Mutating a minibinder against a DUF433 domain-containing protein

The target was a DUF433 domain-containing protein from a Candidatus Woesearchaeota archaeon.

Target sequence: MVQIVRNSRICGGKACIEGTRIRVIDVIERYKILNESPEDIAEGFAIDIDAVFAAISYYYKHVSEIKNEIDQDKEFVKRMRKELVHAT

Starting binder sequence: SEERRKEIKAFLRTVLRKVDDLLAKTDDPERRAFLNQAKSRLKKMIKNEGRGVSVKFLIYLKPEIENQ

Backbone model:
């Protein structure tokens, strides 16, 4: 059974597919933002489709934790935009 | 594709250069701390062949960044 784990040495302590460096947020980006099918996601990461569904299930069971991870990445990019782009 | 990955890495190196330019211009400790963190993250993104959530969000900014 595929498990989602948090390991401080791997993925910076973020929720990851066990045995890989693929984070739950990496799967959720492709699934919800890019609208890729689970089958295409599994092929793209070279993982079993069970692992893709485990990550998706984890997201829906742990929404606040995963949204916090996504928000941290969004804040980084938002600050980068302020630093690199003039808004006229 | 490999061509797309090369394009992403080239863009990330452009962003890295702009971060270095900003570091040369600022004395503000908080801004310097952020820019050094950003430099480290950009290097890791390049090493990871341009994969990751932050990369994809940053790529949406490419037209704006390259028009500066």
């Amino acid at each position: 059974m595929v498990q989602i784990v948090r390991n401080s040495r791997i993925c910076g302590g973020k929720a990851c597919i066990e045995g890989t460096r693929i984070r739950v947020i990496d799967v959720i980006e492709r699934y919800k933002i890019l609208n890729e099918s689970p089958e295409d996601i599994a092929e793209g990461f070279a993982i079993d489709i069970d692992a893709v569904f485990a990550a998706i299930s984890y997201y829906y069971k742990h929404v606040s934790e995963i949204k916090n991870e996504i928000d941290q990445d969004k804040e980084f990019v938002k600050r980068m935009r302020k630093e690199l782009v003039h808004a006229t | 594709s490999e061509e797309r990955r090369k394009e992403i890495k080239a863009f990330l190196r452009t962003v890295l250069r702009k971060v270095d330019d900003l570091l040369a211009k600022t004395d503000d400790p908080e801004r310097r701390a952020f820019l050094n963190q950003a430099k480290s993250r950009l290097k890791k993104m390049i090493k990871n062949e341009g994969r990751g959530v932050s990369v994809k969000f940053l790529i949406y900014l490419k037209p704006e960044i390259e028009n500066q």

Every structure here was computed, and every verdict on binding was drawn from those models rather than measured.

The first trial was A38→W, in the binder's second helix. Binding with this mutation was predicted to hold, and it was not kept. Alanine had rested against the target's F76 and M80; tryptophan also reached V77 and hydrogen-bonded to the F76 backbone. However, the binder shifted, losing contacts that included the hydrogen bond from its S54 to target D73, so gains and losses may have cancelled.

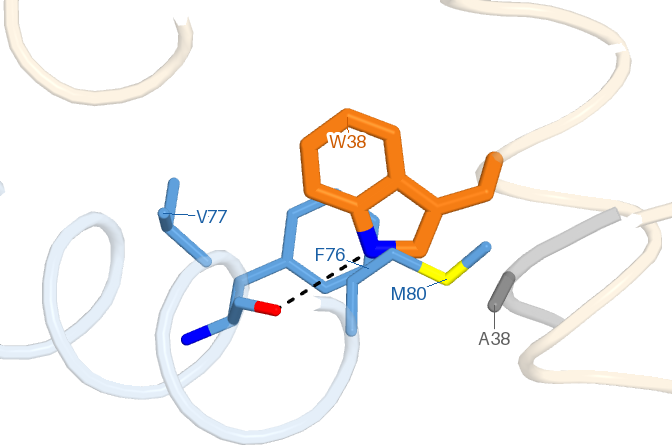
A38→W beside target F76, V77 and M80, with the old side chain gray, the new one orange and target residues blue. Each close-up shows one of several predicted models, with close polar atoms joined by dashes; only those that persist from model to model count as bonds in the text.

For the F57→W variant, altered in the third helix, the modelled interface bound no differently, and the starting design stayed. Phenylalanine had touched target K74 and V77, whereas tryptophan lay against F76, V77 and M80. The binder moved again, and its V53 and K56 stopped packing against target E29. The larger ring seemed only to exchange contacts.

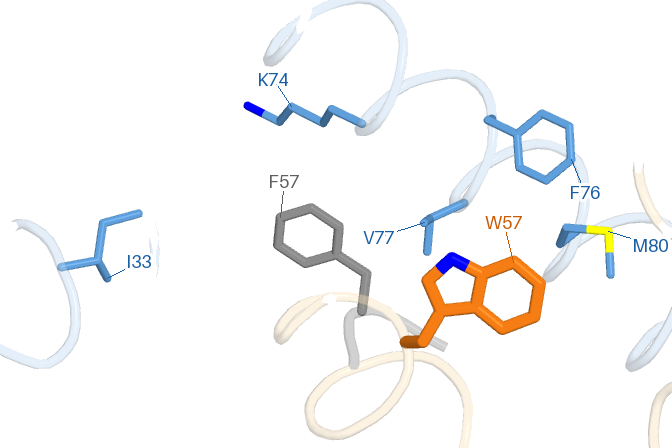
F57→W with target I33, K74, F76, V77 and M80.

Applied together, V15→L, F34→Y and A38→R were predicted to be highly detrimental and were discarded. Binder V15 had only grazed the target, while F34 and A38 had covered its F76 and M80. The variant could not be placed reliably, so its contacts were unknown. Forcing a long, charged arginine onto that nonpolar patch was a plausible cause, but no mutation was isolated.

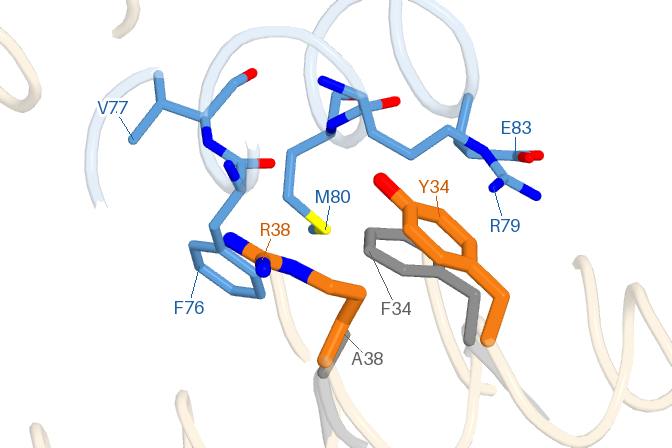
F34→Y and A38→R, with the variant laid onto the earlier design's pose, near target F76, V77, R79, M80 and E83.

Next came Q37→S, A38→V and R41→K, all in the second helix: predicted binding deteriorated versus the starting design, which was retained. Binder Q37 had lacked a steady partner, A38 had faced target F76 and M80, and R41 had touched F76 and formed a salt bridge with target D73. The variant's position was too uncertain for its contacts to explain the loss.

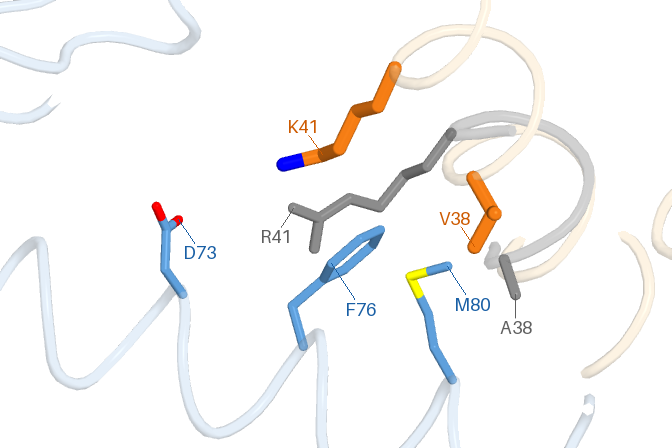
A38→V and R41→K with target D73, F76 and M80.

Binding with K56→F, in the third helix, improved greatly in the prediction, making this the best design so far. Lysine had formed a salt bridge with target E29 and touched L34. As the binder shifted, phenylalanine settled among target E29, I33, I70, D73, K74 and V77. These offer nonpolar side chains and the carbon stems of charged ones, and burying a ring among them probably outweighed the lost salt bridge.

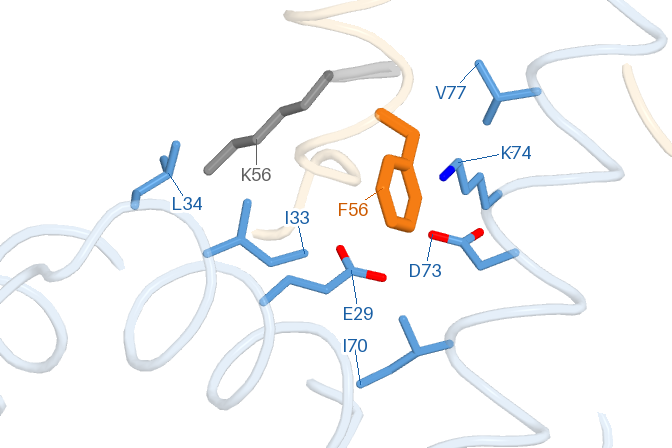
K56→F with target E29, I33, L34, I70, D73, K74 and V77.

For the F56→L variant of that new design, the interface was predicted to bind worse, so F56 stayed. Leucine still met target D73, K74 and V77 but no longer reached E29, I33 or I70. Being hydrophobic was apparently not enough here: the side chain also needed the size and shape to span the pocket.

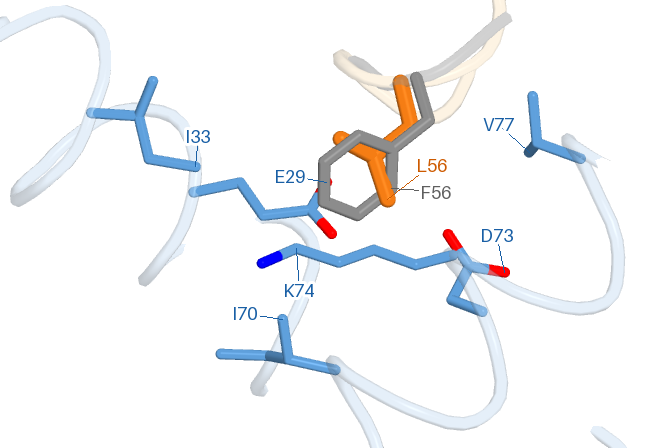
F56→L with target E29, I33, I70, D73, K74 and V77.

Applied alone to the best design so far, Q37→S was predicted to be neutral and was not adopted. Since the shift that accompanied K56→F, binder Q37 had leaned on target F76, which the shorter serine hardly reached. That contact probably contributed little, perhaps because binder F34, A38 and R41 already surrounded the same ring.

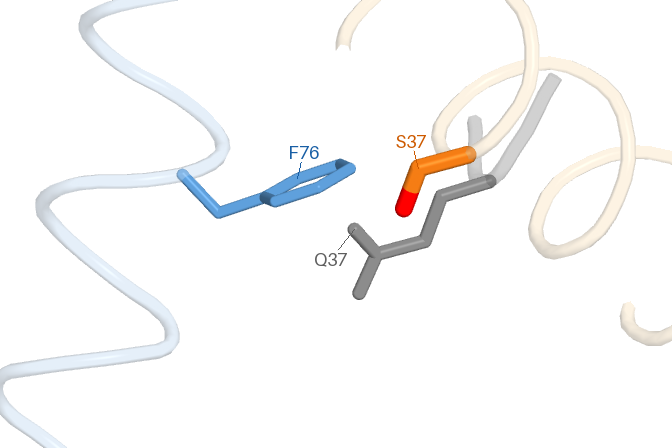
Q37→S beside target F76.

The following trial combined R31→K, Y60→F and L61→S: computed binding fell below that of the best design so far, and the set was dropped. Lysine preserved the salt bridge to target E83. Binder position 60 left target K74 and K78 and merely brushed R81, while serine at 61 kept R81 but lost M80. Removing leucine from that nonpolar methionine may have been costly, though the trial did not separate the effects.

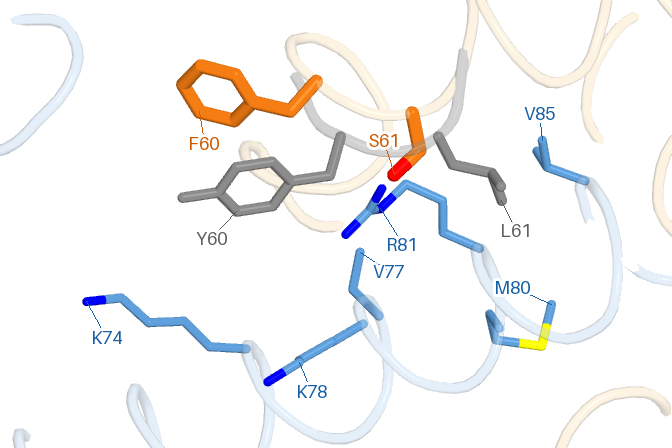
L61→S and Y60→F with target K74, V77, K78, M80, R81 and V85.

Binding with F34→Q was predicted to worsen, so phenylalanine remained. From the second helix, its ring had spread across target F76, R79, M80 and E83, whereas glutamine made only glancing contact with E83. The salt bridge between binder E30 and target R79 also disappeared. A flexible, polar amide was probably a poor substitute for a broad nonpolar face on this stretch of target helix.

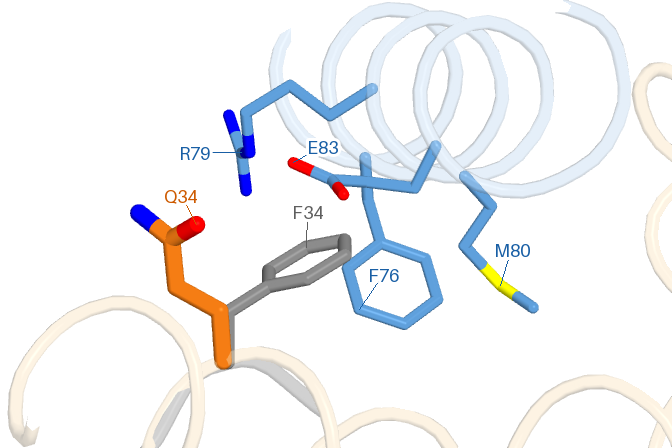
F34→Q with target F76, R79, M80 and E83.

For the R51→K variant, in the loop between the binder's second and third helices, predicted binding was about the same, and arginine was retained. It had lain against target F45 and A46, while lysine touched only F45. Both side chains are long and positively charged, and the extra contact with A46 appeared to matter little.

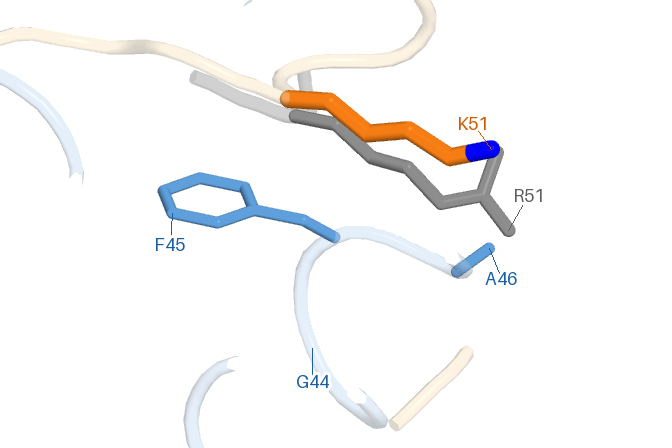
R51→K with target G44, F45 and A46.

In the third helix, Y60→D was predicted to be neutral for binding and was not carried forward. Tyrosine had rested on target K74 and K78; aspartate only skimmed R81. Elsewhere, binder F57 gained contact with target F76, and binder E64 formed a salt bridge with R81. Either the tyrosine added little or these gains made up for its removal.

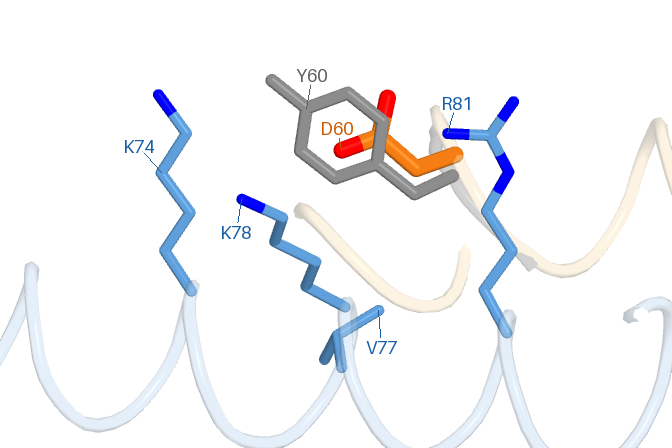
Y60→D with target K74, V77, K78 and R81.

Then came F56→D: modelled binding deteriorated sharply versus the best design so far, and the mutation was rejected. Of the ring's packing contacts, aspartate kept only target V77, and it placed a negative charge near target E29 and D73. An underfilled pocket combined with charge repulsion would explain why it fared even worse than leucine.

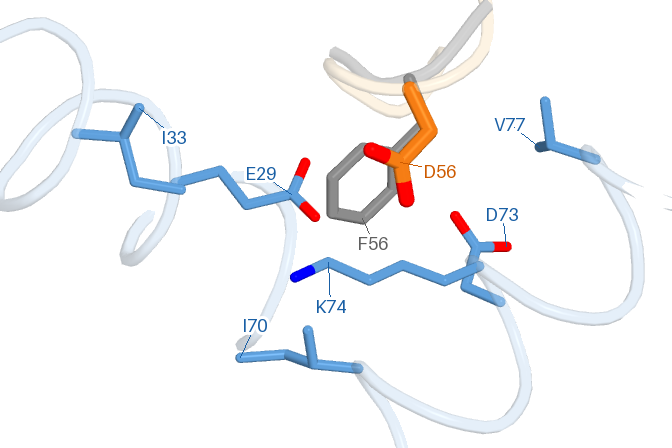
F56→D with target E29, I33, I70, D73, K74 and V77.

Binding with G52→N, in the binder's loop, was predicted to improve, and the mutation joined K56→F in the best design so far. Glycine had made faint contact with target D26 and F45. Asparagine added R21, but these contacts all remained marginal and did not explain the gain. An effect on the loop's preferred shape was possible, since asparagine allows less backbone freedom than glycine.

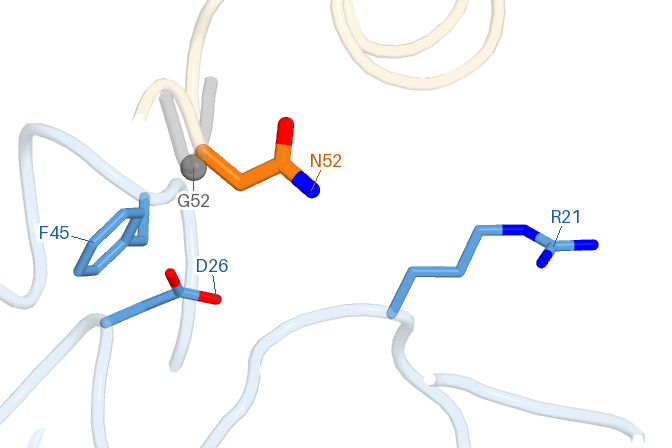
G52→N with target R21, D26 and F45.

For the S54→K variant, the computed interface bound far worse, and serine stayed. Its hydroxyl had hydrogen-bonded to target D73. Lysine instead formed a salt bridge with target D26 but came close to the positive R23, and binder R51 lost its hold on the target's G44 backbone and A46. The long, charged side chain seemed to unsettle the loop by more than a salt bridge could repay.

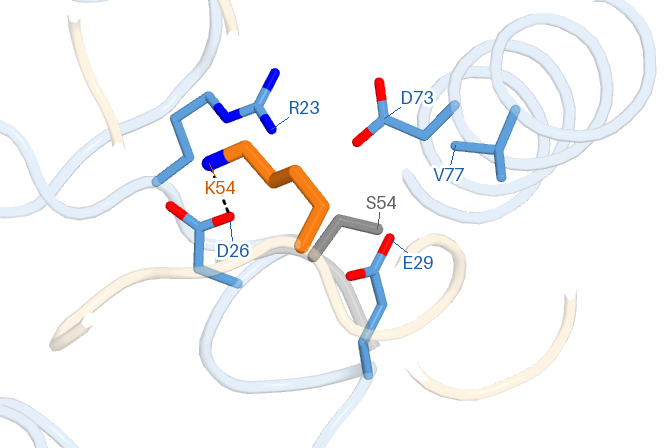
S54→K with target R23, D26, E29, D73 and V77.

Applied as a set, F34→W, V53→D and V55→R were predicted to be strongly detrimental and were not kept. Tryptophan retained the target partners of binder F34. Aspartate paired with target R23 but sat near the negative D73, and its backbone no longer bonded to R30. Binder V55 had packed against target E29, R30 and L34, with a backbone hydrogen bond to E29; arginine lost all this and brought its charge near R30. The valine replacements looked the likelier causes, although neither was tested alone.

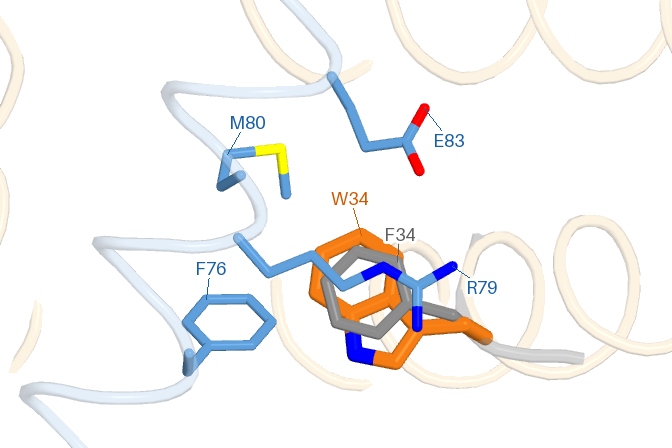
F34→W, with the old binder laid onto the new pose, near target F76, R79, M80 and E83.

Another trial joined M45→L, K47→E and F57→M: predicted binding improved over the best design so far, and all were kept. Binder position 45 had no stable target contact before or after. K47 had also lacked one, but glutamate formed a salt bridge with target R21. Methionine at 57 met target V77 and M80, as phenylalanine had. In addition, binder L42 reached M80, and binder N52 touched target I22 and hydrogen-bonded to D26. The new polar contacts offered a reasonable explanation, but the credit belonged to the set.

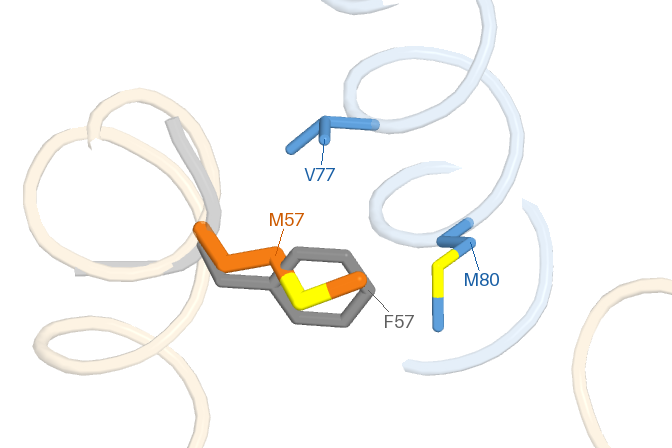
F57→M with target V77 and M80.

Binding with R31→S, in the second helix, was predicted to hold, and the mutation was not adopted. Arginine had formed a salt bridge with target E83, while serine only grazed R79. That bridge was apparently dispensable, as charge pairs often are when water can readily solvate both partners.

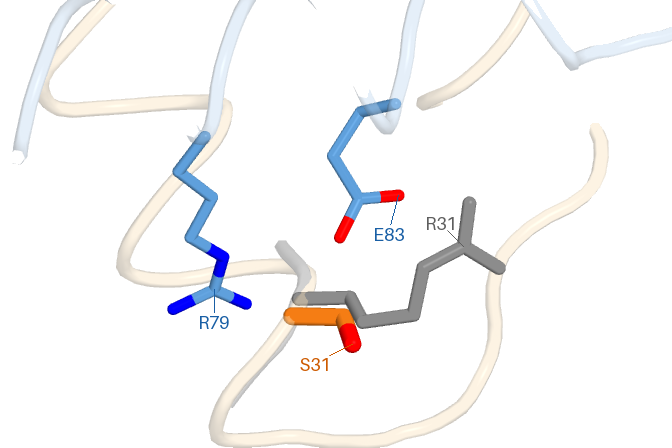
R31→S with target R79 and E83.

The best design overall carried M45→L, K47→E, G52→N, K56→F and F57→M. It had a confidently modelled interface and was predicted to bind far better than the starting design.

Final binder sequence: SEERRKEIKAFLRTVLRKVDDLLAKTDDPERRAFLNQAKSRLKKLIENEGRNVSVFMLIYLKPEIENQ

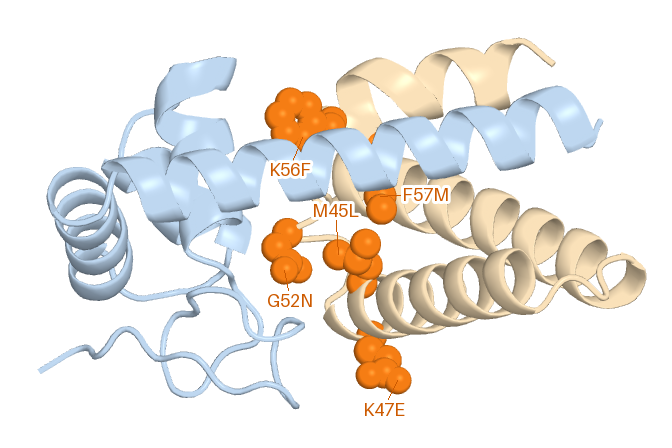
The whole final complex, with the target pale blue, the binder pale orange and side chains that differ from the start shown as orange spheres.

Against this target, the predictions favored a binder with aromatic anchors at positions 56 and 34. Phenylalanine at 56 filled the pocket around target I33, I70 and V77 and outperformed lysine, leucine and especially aspartate. Phenylalanine at 34 covered target F76 and M80 where glutamine could not. Nonpolar binder residues A38, L42, M57 and L61 completed the packing around M80, and tryptophan at 38 or 57 brought no net benefit in the starting design.

In and around the binder's loop, the models preferred asparagine over glycine at 52 and a small hydrogen-bonding serine at 54, facing target D73. The best design also kept binder V53 and V55, whose backbones bonded to the target, and paired E47 with target R21, though these were assessed only in combined trials. Binder positions 31, 37, 51 and 60 tolerated the single mutations tried. The predictions argued against shrinking either anchor, making it polar, or adding charges at binder positions 53 to 56, where the target's positive R23 and R30 and negative E29 and D73 left a new charge liable to meet one of its own sign.